Reshaping a nanobody against a RelE/StbE family toxin

A lone histidine, set among acidic and hydrophobic side chains, marked the mostly helical binding site on this bacterial RelE/StbE family addiction module toxin. The binder was a nanobody. All structures and binding outcomes here were computed predictions, and none was measured in an experiment.

Target sequence: MNVFWTPTALDDLERIIDYIAERNLVAAIELHDLIQEKTDLLSHSSLMGRSGLVKGTRELVVHPYYVVVYDVANTVRVLRILHTSQQWSH

Starting nanobody: EVQLVESGGGLVQPGGSLTLSCAASGFTFRNFFMAWYRQAPGKKRELVAGVNLRSKGYYMDSVKGRFTISRDNAKNSVYLQMNSLRAEDTAVYYCAARDFINLSKHYWGQGTLVTVSS

Computed backbone of the complex, before any changes:
Amino acid sequence: MNVFWTPTALDDLERIIDYIAERNLVAAIELHDLIQEKTDLLSHSSLMGRSGLVKGTRELVVHPYYVVVYDVANTVRVLRILHTSQQWSH
Amino acid sequence: EVQLVESGGGLVQPGGSLTLSCAASGFTFRNFFMAWYRQAPGKKRELVAGVNLRSKGYYMDSVKGRFTISRDNAKNSVYLQMNSLRAEDTAVYYCAARDFINLSKHYWGQGTLVTVSS
């Protein structure tokens, strides 16, 4: 099953990575690699995340501070990447 | 076929400047995070600078204020402007491309030698 990143999810990822890269470029690359690795697992195990706060979504904890919000239809769609203290709504 | 071809290395005096170029082909360049790494004799390869998909540059502390990374998506090229060069900047410099979405697509160039010597 393919994993698709929405423009919003790509923007979320870029903002998180850019924030860290200004302080520690190596840590930013490592976090990017971790998020990609964890989200790639959804191609084989699309239901491994928990049921999301928004109906029809799922959440995968990819890092102690970051959660990937996605849904599953014909493909896995990565919708957002949020800090674990953030509240997500449509 | 993916290729990354570095150029612009050479011999320069301390305090001098060089511009490195990396020409890329065989992949969708604008979708990749581009970086420069370097490896001095007897040392591990280390990250120097990176440029994201929106052309924002990021730098290791050892080169901040002296080096500038940039990209030209129309020419599929990334550049490293190196100013105020020091002897410790002597290394083989490698261009690298990392797929923003797919980690398995990480490509390296062959390297270009920079020697900073009196």

Numbering ran sequentially along each chain, without an antibody scheme. In the starting model, the nanobody's CDR3 loop lay against that histidine, target His32, while CDR2 faced the target's acidic Asp11, Glu14, Asp18 and Glu22. CDR1 and the framework covered target Leu25, Val26 and Ile29. Each design made replacements in the best nanobody so far, called the incumbent.

The first design carried Asn102→Gln in CDR3, where the asparagine only grazed target Gln36. Predicted binding was essentially unchanged, and the starting nanobody remained the incumbent. Glutamine grazed the same residue, so its extra length apparently found nothing to engage.

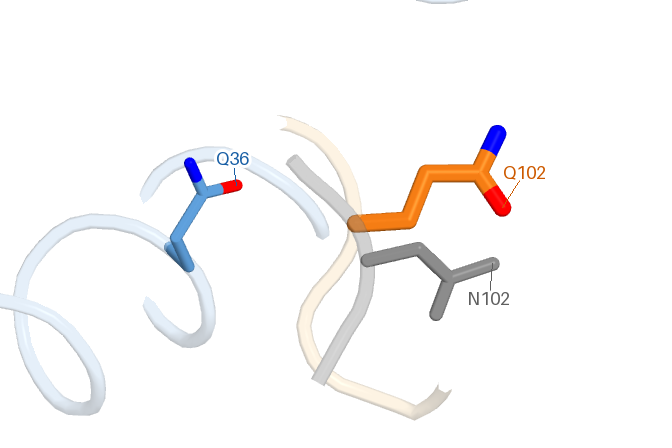
Asn102→Gln beside target Gln36, with the old side chain gray, the new one orange and the target blue. Only one of the repeated predictions is pictured each time, with dashes for its possible hydrogen bonds; the description keeps to bonds found in a majority of the models.

Next came Asn52→Tyr in CDR2 with Arg98→Asn in CDR3. Asn52 had hydrogen-bonded to target Asp18, while Arg98 had rested on target Ile29 and formed a salt bridge with Asp33. The pair was predicted to impair binding and was dropped. The nanobody could not be placed reliably, perhaps because two polar anchors had been replaced together.

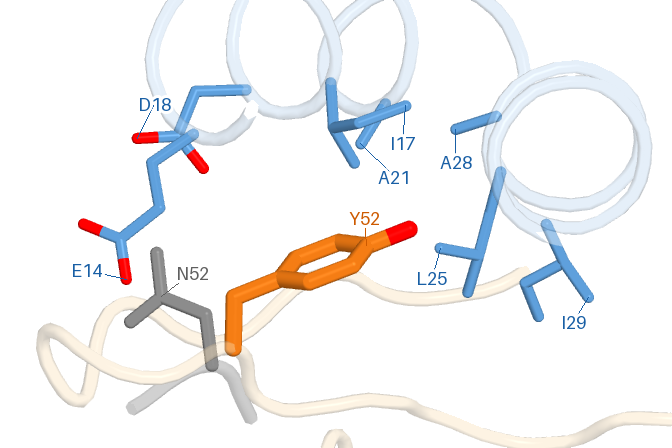
Asn52→Tyr among target residues including Glu14, Ile17, Asp18 and Ala21.

Another design combined Arg54→Gly, Arg98→Leu, Phe100→Leu and Ile101→Ser. Besides the Arg98 contacts, this involved salt bridges from CDR2's Arg54 to target Asp11 and Glu14, the packing of Phe100 against target Leu13, Glu14 and His32, and that of Ile101 against target Leu10. Predicted binding was reduced. No dependable pose emerged, and lost charge and lost hydrophobic bulk were both plausible causes.

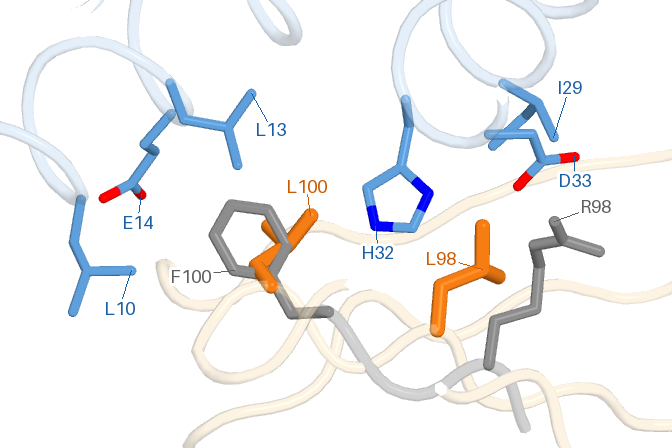
Phe100→Leu and Arg98→Leu with target Leu13, Glu14, Ile29, His32 and Asp33.

Arg98→Glu was then made alone, at the position that paired with target Asp33. This design was expected to be a much weaker binder. Its geometry was uncertain, but the likely explanation was electrostatic: a carboxylate facing target Asp33 would turn attraction into repulsion.

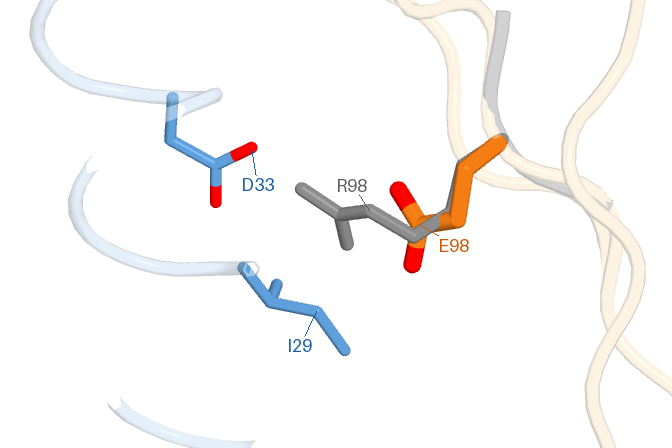
Arg98→Glu laid onto the earlier design's pose, near target Ile29 and Asp33.

Phe33→Met, Tyr59→Ile, Arg98→Lys and Phe100→His came together. Phe33 in CDR1 had shared target Ile29 with Arg98, Tyr59 in CDR2 had brushed target Leu25, and Phe100 had lain against target Leu13, Glu14 and His32. Predicted binding fell sharply, and no trustworthy arrangement was found. Keeping a positive charge at position 98 was not enough in this company, though no single replacement could be blamed.

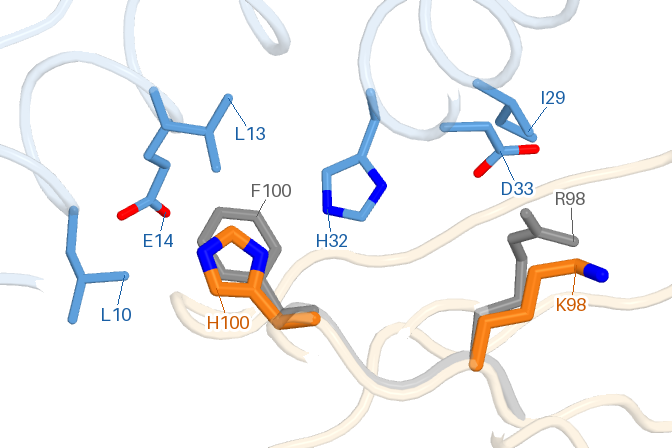
Phe100→His and Arg98→Lys laid onto the earlier design's pose, with target Leu13, Ile29, His32 and Asp33.

Phe100→Trp enlarged the CDR3 ring that contacted target Leu13, Glu14 and His32, at a residue that also made a backbone hydrogen bond to target Gln36. Predicted binding was improved, and this design became the incumbent. Tryptophan packed against target Ile17 and His32, with backbone hydrogen bonds to both His32 and Gln36, although binder Leu47 lost contact with target Ile29. The broader indole probably spanned the space between Ile17 and His32 more fully than a phenyl ring.

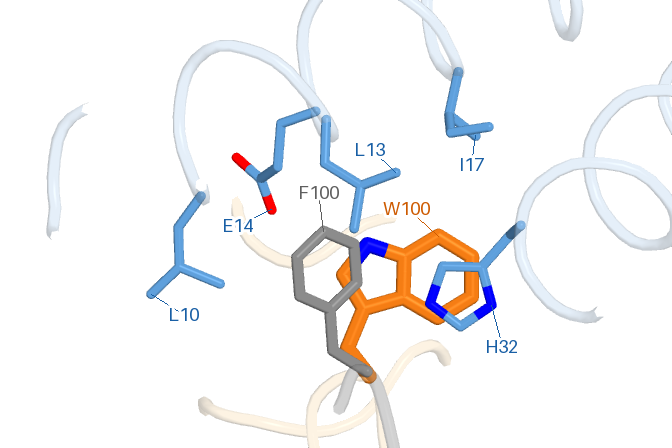
Phe100→Trp with target Leu10, Leu13, Glu14, Ile17 and His32.

Ile101→Val shortened the neighbouring side chain, which in the new incumbent merely skimmed target Gln36. Predicted binding stayed about level, so isoleucine was retained. Valine made the same marginal contact, suggesting that the missing carbon had contributed little.

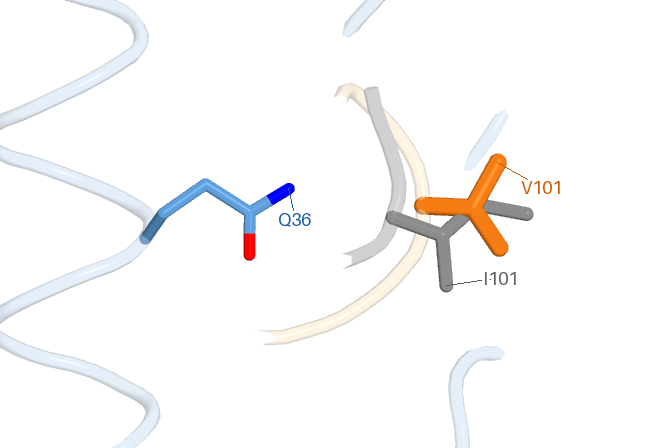
Ile101→Val next to target Gln36.

Trp100→Ser put a small polar residue in place of the ring lying on target Ile17 and His32. It was predicted to impair binding severely. The complex had no reliable pose, consistent with a large side chain here serving as a main anchor.

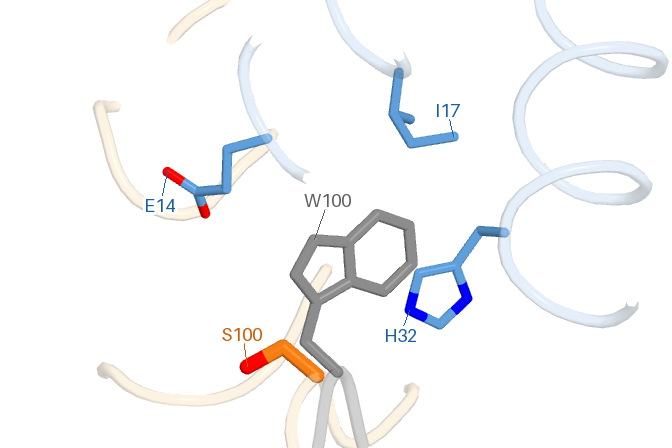
Trp100→Ser laid onto the earlier design's pose, with target Glu14, Ile17 and His32.

The following design joined Gly50→Phe, Arg54→Phe and Tyr58→Trp in CDR2 with Arg98→Lys. Gly50 had scarcely reached target Leu25, and the arginines had bridged to target Asp11, Glu14 and Asp33. Tyr58 had lain along target Asp18, Ala21, Glu22 and Leu25. A far weaker binder was predicted, with no settled placement. Three bulky new rings may have crowded the helix while charge pairing was lost.

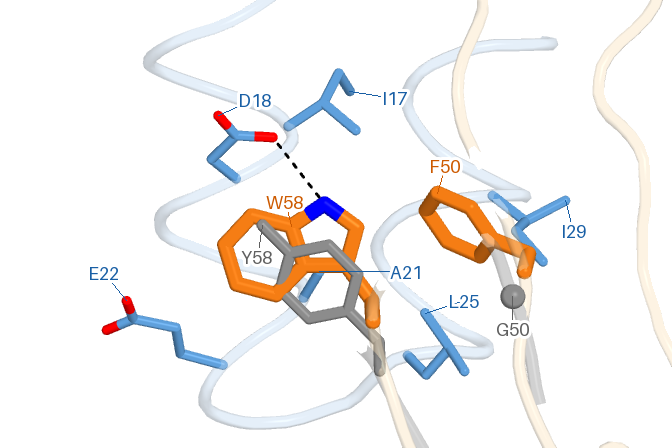
Tyr58→Trp and Gly50→Phe with target Asp18, Ala21, Glu22 and Leu25.

Tyr58→Phe removed only the hydroxyl from a ring that both packed on the target helix and hydrogen-bonded to its Asp18. The replacement was predicted to improve binding and was carried forward. Phenylalanine kept the packing on target Asp18, Ala21, Glu22 and Leu25 without the hydrogen bond. The contacts alone did not explain the gain, but a hydroxyl can cost more to strip of water than its bond repays.

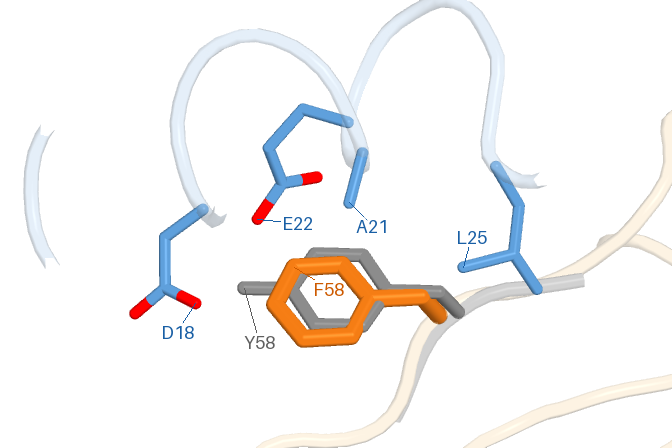
Tyr58→Phe against target Asp18, Ala21, Glu22 and Leu25.

In CDR3, Ile101→Phe was paired with Leu103→Pro. Ile101 had hardly touched target Gln36, whereas Leu103 had rested on target Asp33 and Gln36. This design was expected to be a stronger binder and took over as incumbent. Phe101 reached target Leu10, Pro103 kept the leucine's partners, and binder Trp100 gained contact with target Leu13. Added hydrophobic packing or a stiffer loop could have been responsible, and the two were not separated.

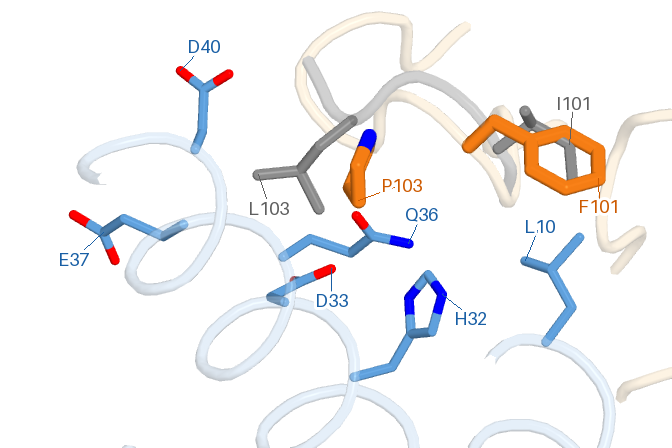
Leu103→Pro and Ile101→Phe with target Leu10, His32, Asp33 and Gln36.

CDR2 then received Asn52→Gln, Lys56→Arg, Phe58→Ile and Tyr59→Asn. Asn52 had bonded to target Asp18, Lys56 had formed a salt bridge with target Glu22, Phe58 had covered the helix around them, and Tyr59 had grazed target Leu25. Predicted binding was greatly reduced. With no credible pose, the cause could only be guessed: longer polar side chains may have missed their partners, or isoleucine may have substituted poorly for a flat ring.

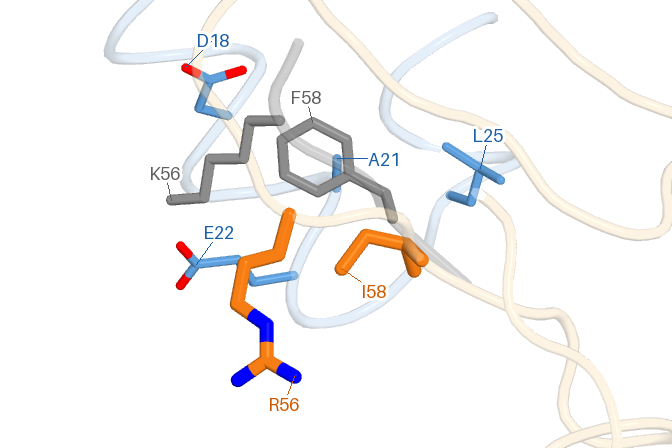
Phe58→Ile and Lys56→Arg with target Asp18, Ala21, Glu22 and Leu25.

Phe33→Met, Lys56→Tyr, Phe58→His and Pro103→Thr spanned all three loops. The old residues had touched, respectively, target Ile29, Glu22, the helix face from Asp18 to Leu25, and Asp33 with Gln36. The set was predicted to impair binding heavily. Met33 moved to target His32, Tyr56 only brushed target Asp18, and His58 hydrogen-bonded to that aspartate but left target Glu22. Thr103 kept the proline's partners, while binder Trp100 traded target Ile17 for Leu10. Losing the hold on Glu22 and Ile17 plausibly outweighed the contacts gained.

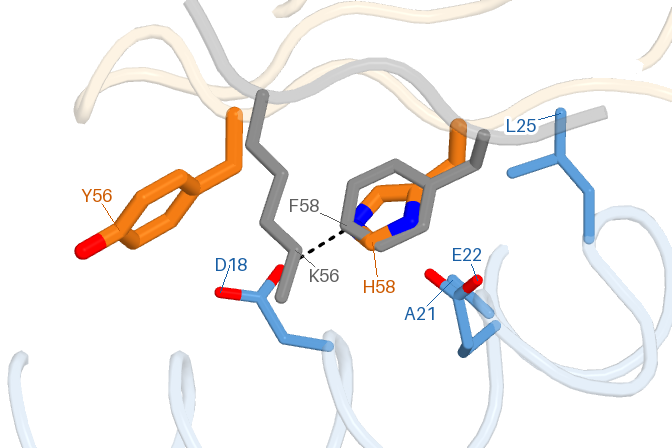
Phe58→His and Lys56→Tyr with target Asp18, Ala21, Glu22 and Leu25.

Asn52→Tyr, Arg54→Leu, Tyr59→Arg and Arg98→Tyr altered, in turn, the hydrogen bond to target Asp18, the salt bridge to Glu14, a faint contact with Leu25 and the salt bridge to Asp33. The result was expected to bind much more weakly. It could not be positioned with confidence, and an arginine at 59 apparently did not compensate for the polar partners removed.

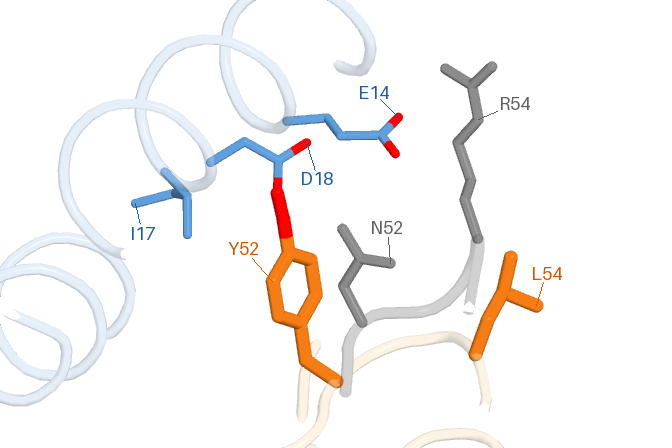
Asn52→Tyr and Arg54→Leu near target Glu14, Ile17 and Asp18.

Asn52→Pro, Arg54→Asn and Tyr59→Glu changed the same CDR2 contacts, this time alongside Phe101→Trp at the residue touching target Leu10. Predicted binding dropped steeply, and the pose was unresolved. Proline may have distorted CDR2, and a more negative loop would be ill suited to an acidic helix.

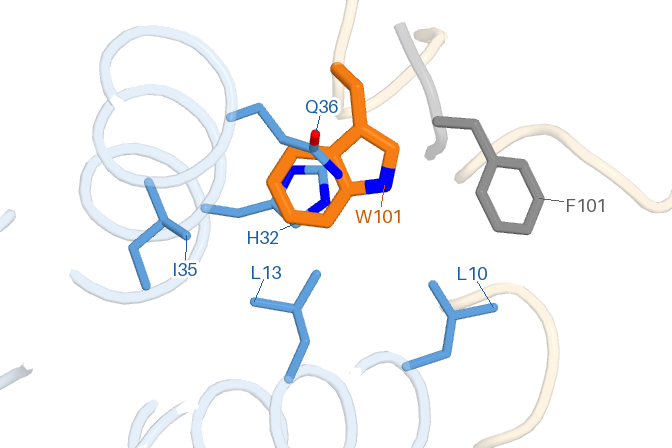
Phe101→Trp laid onto the earlier design's pose, with target Leu10, Leu13, His32, Ile35 and Gln36.

Trp100→Phe was combined with His106→Tyr, also in CDR3. The tryptophan had packed on target Leu13, Ile17 and His32, while His106 had no lasting partner. Predicted binding was reduced. Phe100 touched target Glu14 instead of Ile17 and lost the backbone bond to Gln36, and Tyr106 barely reached target Ile29. Binder Phe33 let go of that isoleucine, while binder Pro103 gained target His32. Either replacement might have caused the decline.

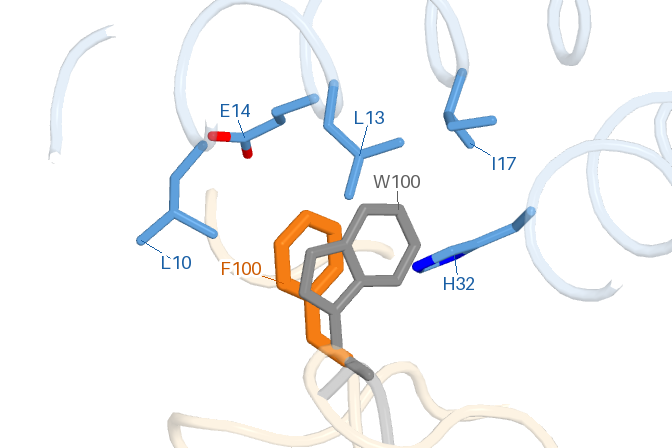
Trp100→Phe with target Leu10, Leu13, Glu14, Ile17 and His32.

Trp100→Phe alone replaced the same ring on target Leu13, Ile17 and His32. The design was expected to be a weaker binder, so tryptophan stayed. Phenylalanine kept the backbone bonds to target His32 and Gln36 but again exchanged Ile17 for Glu14. That pointed to the reach toward target Ile17 as tryptophan's likely advantage.

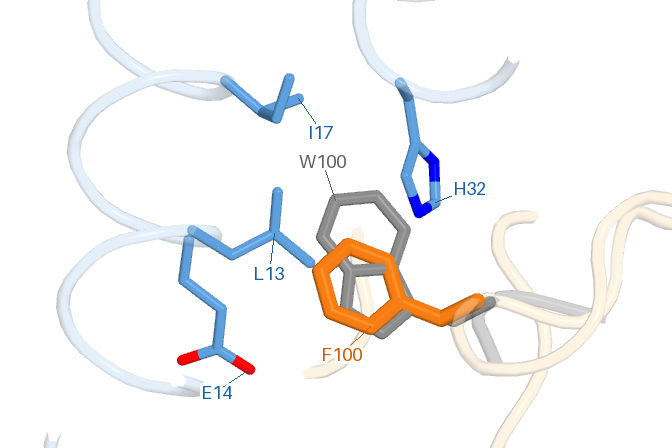
Trp100→Phe with target Leu13, Glu14, Ile17 and His32.

Asp99→Leu, Phe101→Val, Asn102→Gly and Ser104→Ala reworked CDR3 around the tryptophan. Of the old residues, only Phe101 had a steady contact, with target Leu10. Predicted binding was improved, and all four entered the incumbent. Leu99 and Gly102 made backbone hydrogen bonds to target Gln36, Val101 packed on target Trp5 and Leu10, and Ala104 lightly touched Gln36. Binder Arg98 gained target His32, while Trp100 lost its bond to target Gln36 and Pro103 its packing there. Glycine may have let the loop resettle, and removing an aspartate may have eased repulsion, but the credit belonged to the group.

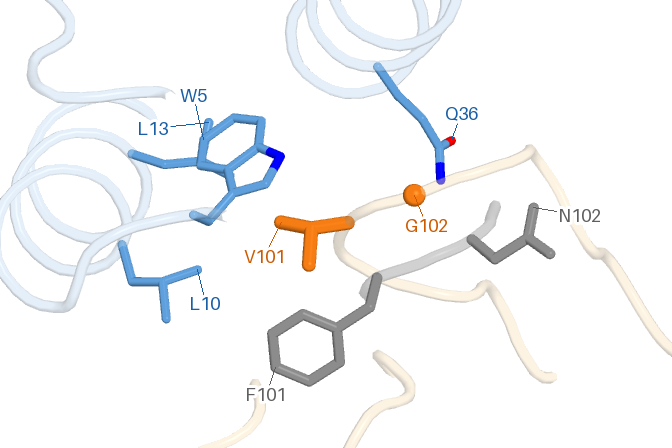
Phe101→Val and Asn102→Gly with target Trp5, Leu10, Leu13 and Gln36.

Ala104→Asp changed the small residue at the edge of target Gln36. It was predicted to impair binding and was not kept. Asp104 found no stable partner, and binder Leu99 lost its backbone bond to target Gln36, although Val101 now packed there. A negative charge near this acidic surface probably nudged the loop out of position.

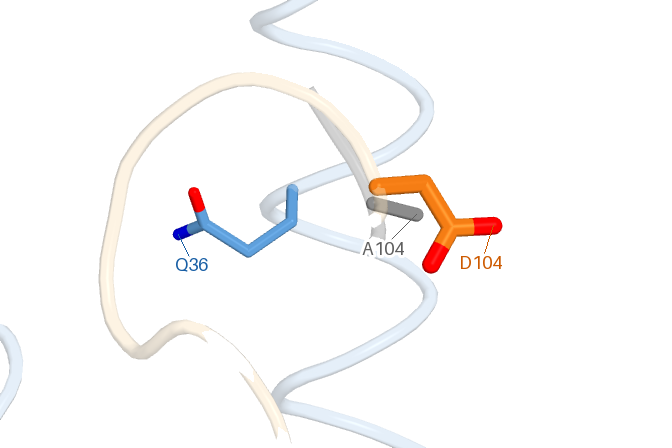
Ala104→Asp beside target Gln36.

The best design overall carried Tyr58→Phe, Asp99→Leu, Phe100→Trp, Ile101→Val, Asn102→Gly, Leu103→Pro and Ser104→Ala. Its interface was modelled with confidence, and its predicted binding was greatly improved over the start.

Final nanobody: EVQLVESGGGLVQPGGSLTLSCAASGFTFRNFFMAWYRQAPGKKRELVAGVNLRSKGFYMDSVKGRFTISRDNAKNSVYLQMNSLRAEDTAVYYCAARLWVGPAKHYWGQGTLVTVSS

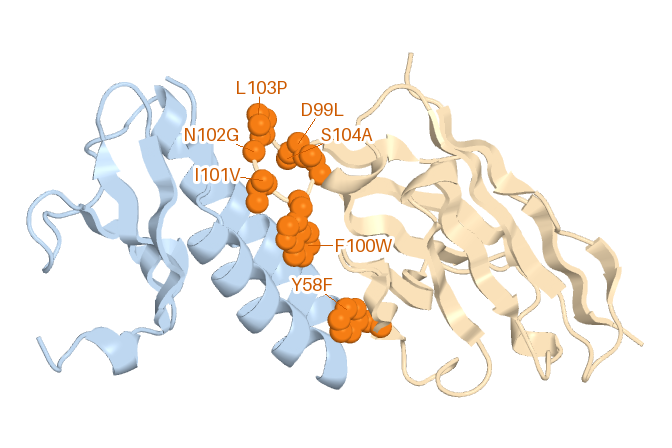
The whole final complex, with the target pale blue, the binder pale orange and the side chains that differ from the start as orange spheres.

The predictions favored two aromatic anchors on the binder: tryptophan at 100, spanning target Leu13, Ile17 and His32, and phenylalanine at 58, lying along target Asp18, Ala21, Glu22 and Leu25. They also favored keeping partners for the target's acids, with binder Arg54 facing Asp11 and Glu14, Asn52 facing Asp18, Lys56 facing Glu22 and Arg98 facing Asp33, although of these only Arg98 was replaced alone. The preferred CDR3 offered a hydrophobic residue at 101 to target Trp5 and Leu10, and backbone hydrogen bonds to target Gln36. Binder Phe33, Leu47 and Met60 supplied nonpolar cover for the target's Leu25, Val26 and Ile29 patch. The predictions argued against acidic residues at binder positions 98 and 104, a smaller side chain at 100, and replacing several CDR2 contacts at once.